# Side chains at the interface: a minibinder for a class F sortase

Our target was the class F sortase of Cutibacterium acnes.

Target sequence: MPRSDDRVWVSVPAVGIDAPVTGTLHRSRGMWWPPSKSLGVSATGARLEATTGTTMLAGHVWEGTTAGVLYKLHDAQPGMAIGVTASHGTVSRFVVTDVRQVPSDRLPSWVWGAVSGPRCLVIVTCAGQPTDGAGPRHWSHNLIVTARQMH

Starting binder: MTRRERIRKLLKRISRLIKKKGKKAQEKAFELAMKAQFLIRQLRYSGKKFSPSTIKKMLKLMDKALKLIVKGKSSKDFAKAAKKIMKALD

The predicted pose of the binder on its target:
């Protein structure tokens, strides 16, 4: 273990995102809480190294006064490449297919992932305006980036 | 083969691929560049051969190289970035 970094890394090079996945998202009442300074993965969809299905990832846009790992996700556009590098160096390539914002209290159920179907990623962070809410509802919207694995 | 040697080999392969142009060459170059980035991160586990600042410099150069690959930019600019990474590996 001390001889290597065994974390999965997710990169969106065109916008400068490069972050490790360090844990599972906490989930309550349709909301999500990611780990600090890294990405979390949803427990209900496909695993990161799966060959089918959809994996949901999430991370902070801000952490206090510092930029979160997904601060630049708002610059993502359809056609941009995403790389997922497994702990052994195997790379899976995805291409962004959709970028949208939804109100933070209207996160669609498909965002949480699926264990079957085409291999996709969903990457979520907070967006829009700060609110009086606490936790994940501190922001008015969620930014959702969807990507499909390239064959 | 050492991580240094693997990184050098990958960078040379990427250089050849981006000269070919074309979608499949670009896709392979992206995959290999991500592998190179992974190996550069692993250099901190190669004892104390590389300072954190040297690794950070190489990662910045690799990020620039990845952006050039995904945008289909000149192989000349990639070669400049790759050469700087290879020099830092020495």
């Amino acid at each position: 273990m001390p001889r290597s970094d065994d974390r999965v890394w997710v990169s969106v090079p065109a916008v400068g995102i490069d972050a490790p996945v360090t844990g599972t998202l906490h989930r309550s009442r349709g909301m999500w809480w990611p780990p600090s300074k890294s990405l979390g993965v949803s427990a209900t969809g496909a695993r990161l190294e799966a060959t089918t299905g959809t994996t949901m990832l999430a991370g902070h846009v801000w952490e206090g006064t510092t930029a979160g790992v997904l601060y630049k996700l708002h610059d993502a556009q359809p056609g941009m490449a995403i790389g997922v590098t497994a702990s052994h160096g195997t790379v899976s390539r995805f291409v962004v297919t959709d970028v949208r914002q939804v109100p933070s209290d209207r996160l669609p159920s498909w965002v949480w992932g699926a264990v079957s179907g085409p291999r996709c990623l969903v990457i979520v962070t907070c967006a829009g305006q700060p609110t009086d809410g606490a936790g994940p509802r501190h922001w008015s919207h969620n930014l959702i980036v969807t990507a499909r694995q390239m064959h | 083969m050492t991580r240094r040697e693997r990184i050098r080999k990958l960078l040379k392969r990427i250089s050849r691929l981006i000269k070919k142009k074309g979608k499949k060459a670009q896709e392979k170059a992206f995959e290999l560049a991500m592998k190179a980035q992974f190996l550069i991160r692993q250099l901190r586990y190669s004892g104390k051969k590389f300072s954190p600042s040297t690794i950070k410099k190489m990662l910045k150069l690799m990020d620039k190289a990845l952006k050039l690959i995904v945008k289909g930019k000149s192989s000349k600019d990639f070669a400049k970035a790759a050469k700087k990474i290879m020099k830092a590996l020495d």

Every structure and binding outcome here was computed rather than measured.

## Step 1: F30H and R41V

We began on the binder's second helix. F30 lay against target P13, A81, I82, G83 and R93, while R41 rested on target W9 and formed a salt bridge with D18. A note on F30H with R41V: predicted affinity weakened sharply, and no reliable pose emerged. A more polar ring on a largely nonpolar patch could have been responsible, as could the missing charge.

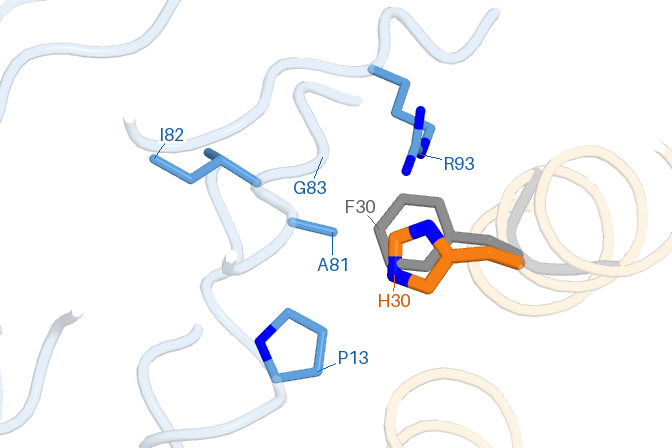
F30H, overlaid on the earlier pose near target P13, I82 and R93, with the old side chain gray, the new one orange and target residues blue. Each close-up shows one of several predicted models, with close polar atoms joined by dashes; the text goes by what most predictions agree on, which may be fewer bonds.

## Step 2: M34N and F38Y

Back on the starting binder, M34 touched target S11, G83 and V91, and F38 covered T85, S87, H88 and G89. Per the model, M34N with F38Y probably lowered affinity a great deal. The binder could not be placed with confidence. Both substitutions added polar groups, which may have been costly to bury.

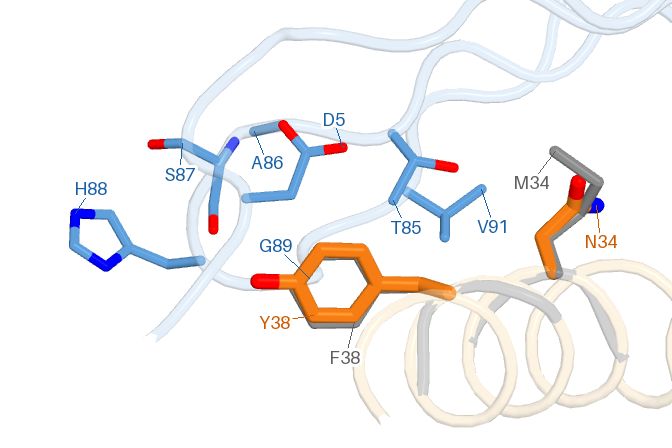
M34N and F38Y, overlaid on the earlier pose near target T85, H88 and V91.

## Step 3: R41A and R44K

Here alanine replaced R41, the partner of target W9 and D18, and lysine replaced R44, which sat near the like charge of target R7. Against the baseline, our best design so far, the pair greatly lowered predicted affinity and left the pose uncertain. Lysine kept its position positive, so the loss of R41 seemed the likelier cause.

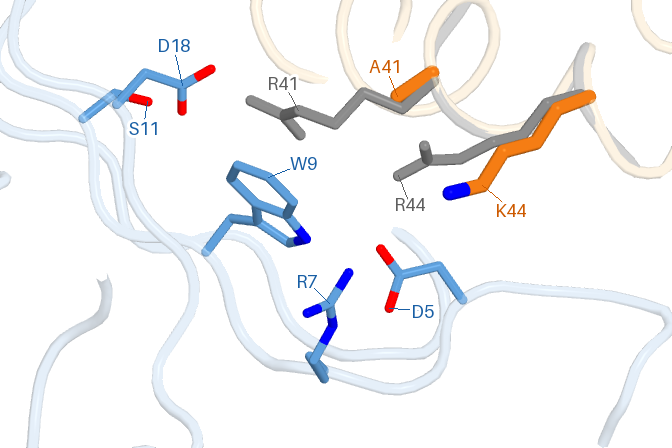
R41A and R44K, overlaid on the earlier pose near target R7, W9 and D18.

## Step 4: K35L and Y45E

Binder K35 only grazed target G89 and V91, whereas Y45 lay along the loop of R3, S4 and D5. Following K35L and Y45E, the binder was predicted to bind far more weakly. No dependable pose was found. Trading a broad ring for an acid near target D5 may have hurt, though K35L could have contributed.

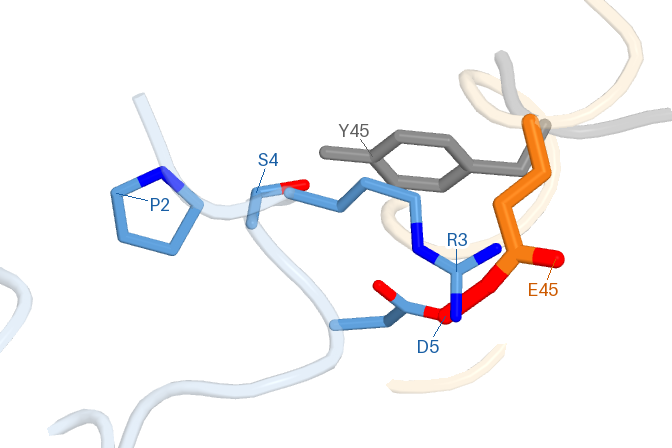
Y45E beside target R3, S4 and D5.

## Step 5: K67R and K71N

Now to the binder's third helix, where K67 brushed target P13, A14 and G16, and K71 made no lasting contact. For K67R with K71N, note that predicted affinity improved greatly, and both entered the baseline. R67 hydrogen-bonded to the backbone of target P13, while N71 stayed clear. Arginine's longer reach and extra donors plausibly helped, although it was not tested alone.

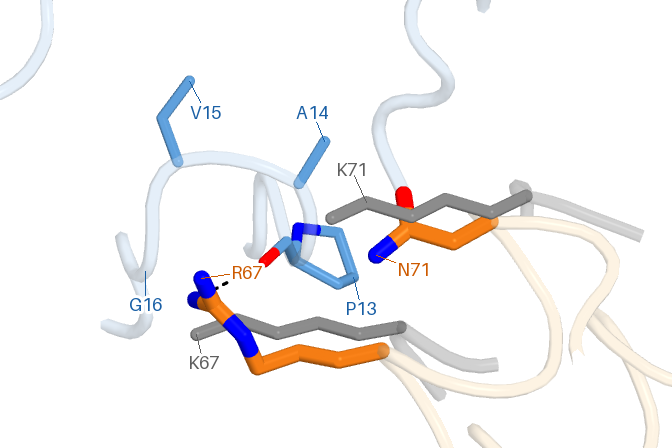
K67R and K71N, with target P13, A14 and G16.

## Step 6: R41Q

This time binder R41, with its contacts to target W9 and D18, changed by itself. Per the model, R41Q probably cut affinity severely. The binder took a different pose, with Q41 touching target H74 and hydrogen-bonding to Q101. Glutamine cannot form a salt bridge, which suggested that arginine had helped hold the original arrangement.

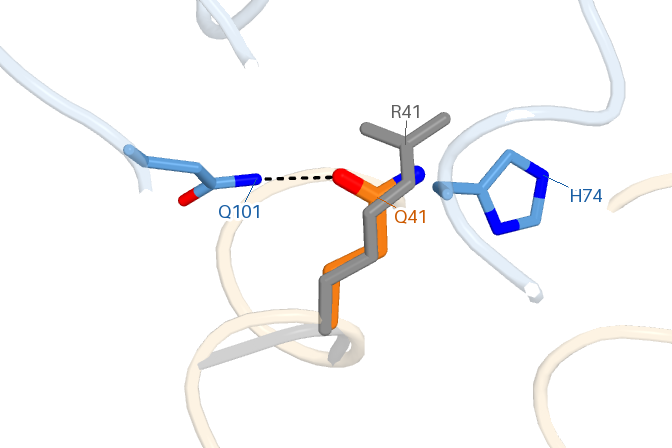
R41Q near target H74 and Q101, with the old binder overlaid on the new pose.

## Step 7: E27N

Binder E27, on the second helix, leaned against target R93 and formed a salt bridge with it. Relative to the baseline, E27N raised predicted affinity, and it was carried forward. N27 still touched R93, without the charge pairing. The contacts did not explain the gain, though the shorter side chain may have fitted more comfortably.

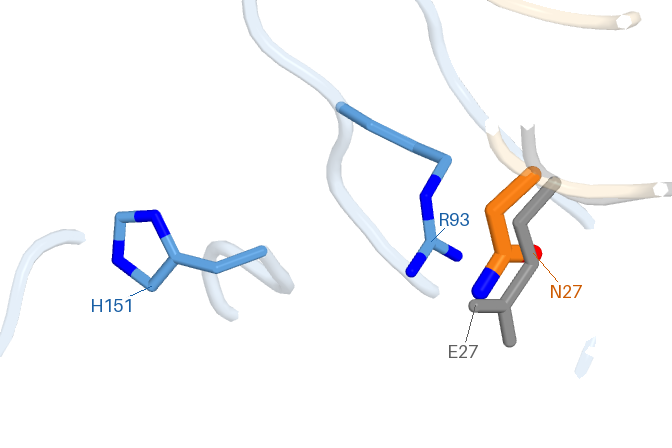
E27N beside target R93 and H151.

## Step 8: V70E

Binder V70, on the third helix, sat against target P13 and A14. Following V70E, predicted binding was much weaker, and the model settled on no convincing pose. Proline and alanine offer a carboxylate nothing to compensate for the water it sheds, so this spot probably needed a nonpolar partner.

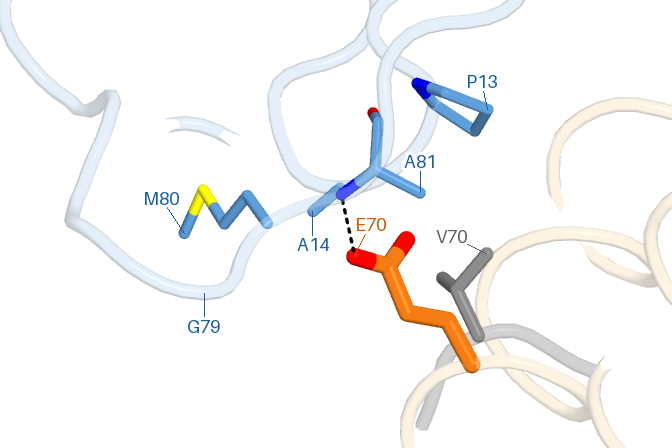
V70E near target P13, A14 and A81.

## Step 9: Q37Y and F38W

Binder Q37 skimmed target D18, and its neighbor F38 lay on T85 and the following loop. The note on Q37Y with F38W was a steep fall in predicted affinity. No trustworthy pose remained. Adjacent, bulkier rings may have crowded the interface, but we could not separate their effects.

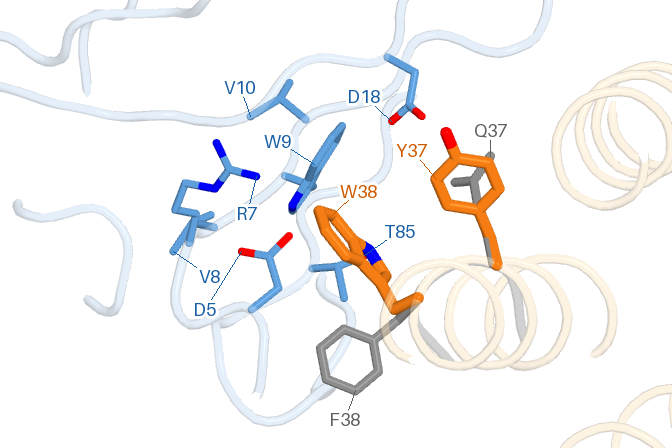
Q37Y and F38W, overlaid on the earlier pose near target W9, D18 and T85.

## Step 10: Q37L and Y45S

Next, leucine replaced Q37 at the fringe of target D18, and serine replaced Y45 along R3, S4 and D5. Per the model, the pair probably reduced affinity substantially. L37 made only glancing contact with target S11 and D18. S45 hydrogen-bonded to the backbone of R3 but lost tyrosine's packing, which was likely worth more.

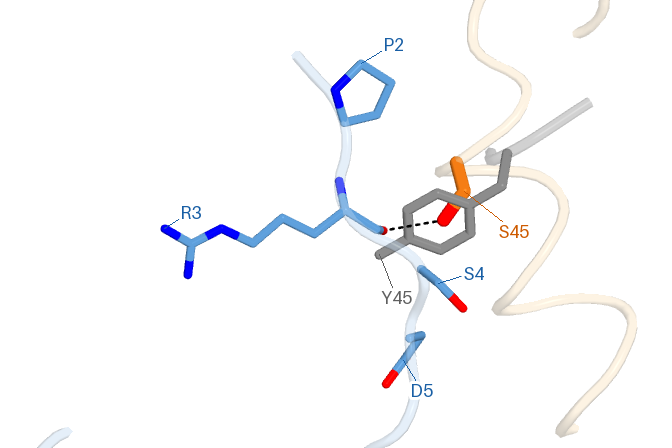
Y45S beside target R3, S4 and D5.

## Step 11: F38E

Here the only change was to binder F38, the ring over target T85, S87, H88 and G89. Compared with the baseline, F38E lowered predicted affinity by a wide margin. E38 reached T85 and S87 but lost H88 and G89, and binder Q42 moved its hydrogen bond from the backbone of target D5 to that of S87. A flexible acid apparently could not cover this loop as phenylalanine had.

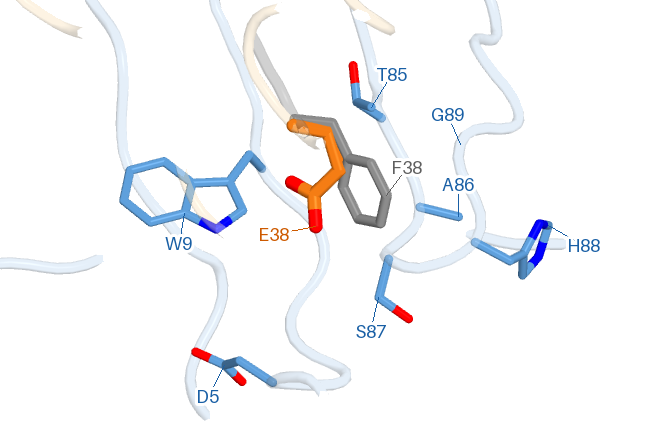
F38E among target T85, S87, H88 and G89.

## Step 12: K35D and L66R

Binder K35 lay at the edge of target G89 and V91, and L66, on the third helix, pressed on P13. Following K35D and L66R, the binder was expected to bind much more weakly. Its placement became unreliable. A charge against the nonpolar proline was one plausible cause, and aspartate's poor fit in helices was another.

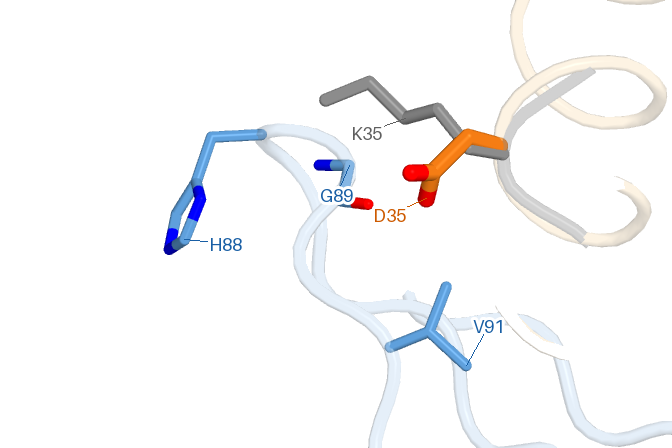
K35D, overlaid on the earlier pose near target H88, G89 and V91.

## Step 13: K35F and R41F

Phenylalanine then replaced both K35, lightly touching target G89 and V91, and R41, the partner of W9 and D18. Note the result for K35F with R41F: predicted affinity dropped heavily, with no credible pose. A ring might stack on W9 but cannot pair with D18. That fitted the earlier losses at position 41, though K35F may have shared the blame.

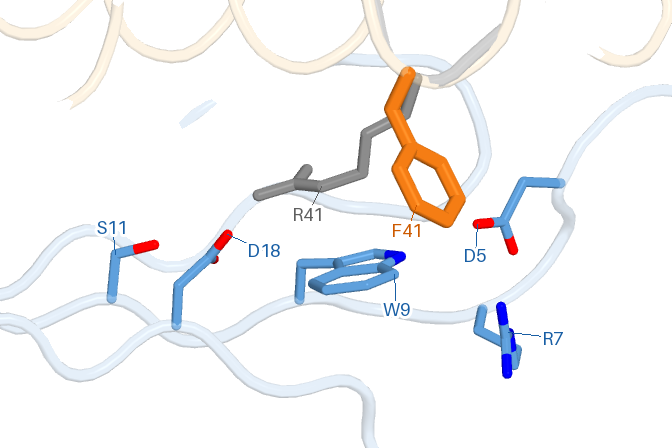
R41F, overlaid on the earlier pose near target W9 and D18.

## Step 14: N27D and L66I

Binder N27 rested against target R93, and L66 against P13. Per the model, N27D with L66I probably left affinity about where it was, so the baseline stood. D27 restored a salt bridge to R93, and I66 kept the proline contact. Unless opposing effects canceled, the bridge added little, and either branched nonpolar residue served at position 66.

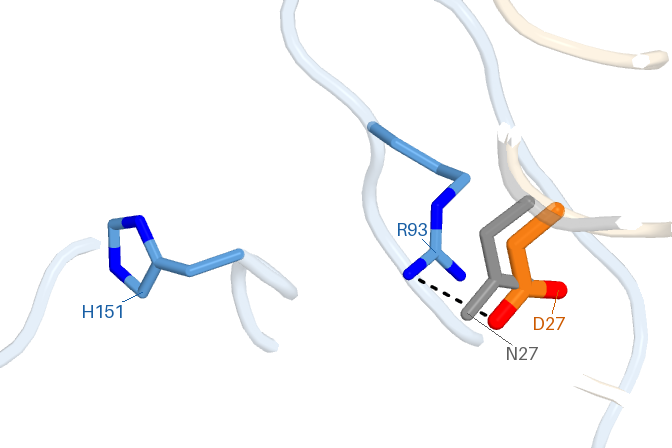
N27D beside target R93 and H151.

## Step 15: E31V and D63M

Binder E31, on the second helix, touched target V91, while D63, on the third, sat close to the like charge of D18. Against the baseline, E31V with D63M raised predicted affinity, and both were kept. V31 contacted target V91 and R93, and M63 spread across P13, G16 and D18. Relieving repulsion and adding nonpolar contact probably helped, though neither substitution was isolated.

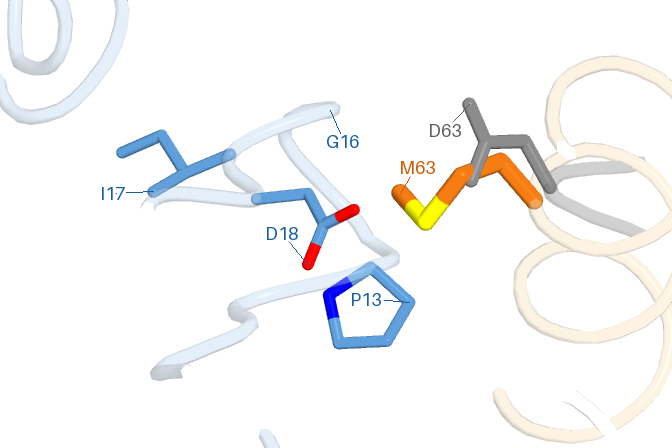
D63M near target P13, G16 and D18.

## Step 16: N27L and F38Q

In this baseline, N27 touched and hydrogen-bonded to target R93, and F38 lay over T85, H88 and G89. Following N27L and F38Q, predicted binding was weaker. L27 kept the contact but lost the hydrogen bond. Q38 held target T85 and bonded to the backbone of S87, while binder Q42 again switched from the backbone of D5 to that of S87. The new bonds seemingly could not make up for what was lost.

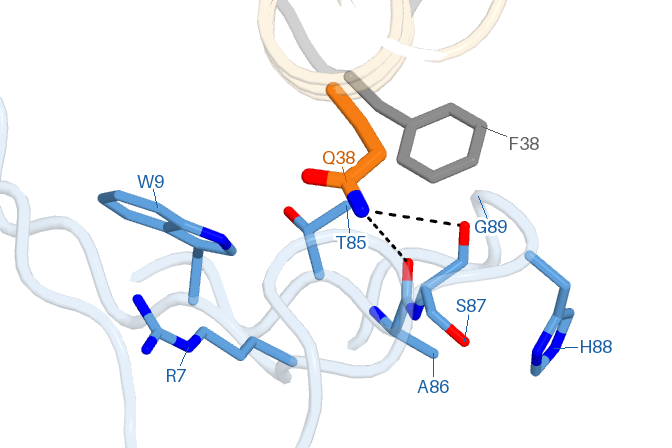
F38Q among target T85, S87, H88 and G89.

## Step 17: M63E and R67L

Binder M63 covered target P13, G16 and D18, and R67 now hydrogen-bonded to the backbones of P13 and A14. Our note on M63E with R67L was that predicted affinity weakened greatly. E63 made no persistent contact, and L67 merely brushed P13 and A14. Leucine's side chain donates no hydrogen bonds, and glutamate returned an acid near D18, so both probably cost something.

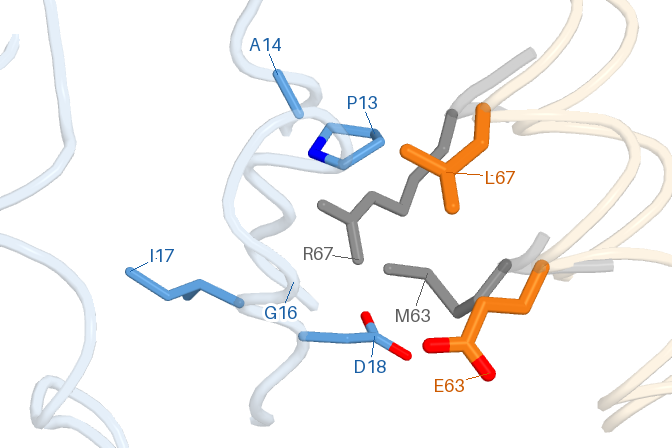
M63E and R67L near target P13, A14, G16 and D18.

## What this target wants from a binder

The best design came from step 15 and carried E27N, E31V, D63M, K67R and K71N. It was predicted to bind far better than the start, with a confidently modelled interface.

Final binder: MTRRERIRKLLKRISRLIKKKGKKAQNKAFVLAMKAQFLIRQLRYSGKKFSPSTIKKMLKLMMKALRLIVNGKSSKDFAKAAKKIMKALD

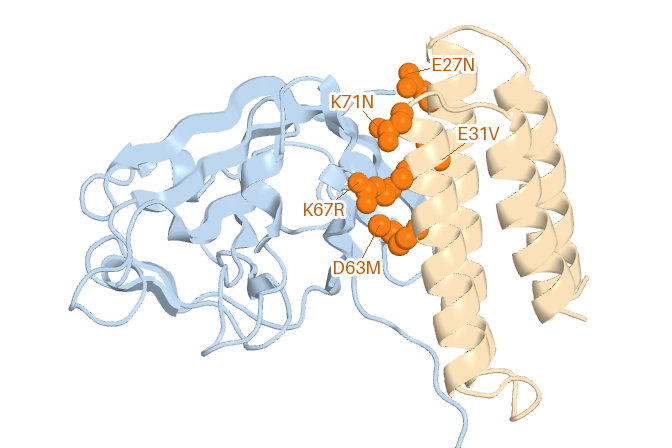
The final complex, with the target pale blue, the binder pale orange and side chains that differ from the start as orange spheres.

So what did the predictions favor? On the binder's second helix, they favored a largely nonpolar face, with F30 on the target's P13 and A81 to G83 patch, V31 and M34 around V91, and F38 over T85, H88 and G89. Y45 covered the target's R3 to D5 loop, with Q42 bonded to the D5 backbone. Most of this evidence came from paired substitutions, although F38 was also tested alone.

Polar groups were favored where they had specific partners. Binder R41 met target W9 and D18, and every design without it fared far worse. Position 27 suited a short polar residue beside target R93, with no apparent need for a charge. On the third helix, the predictions favored nonpolar side chains at 63, 66 and 70 around target P13, with R67 reaching the backbone there.

They argued against acids at binder positions 38 and 70 and, less directly, at 45 and 63. They also argued against giving up a well-seated aromatic ring for a smaller residue and a new hydrogen bond.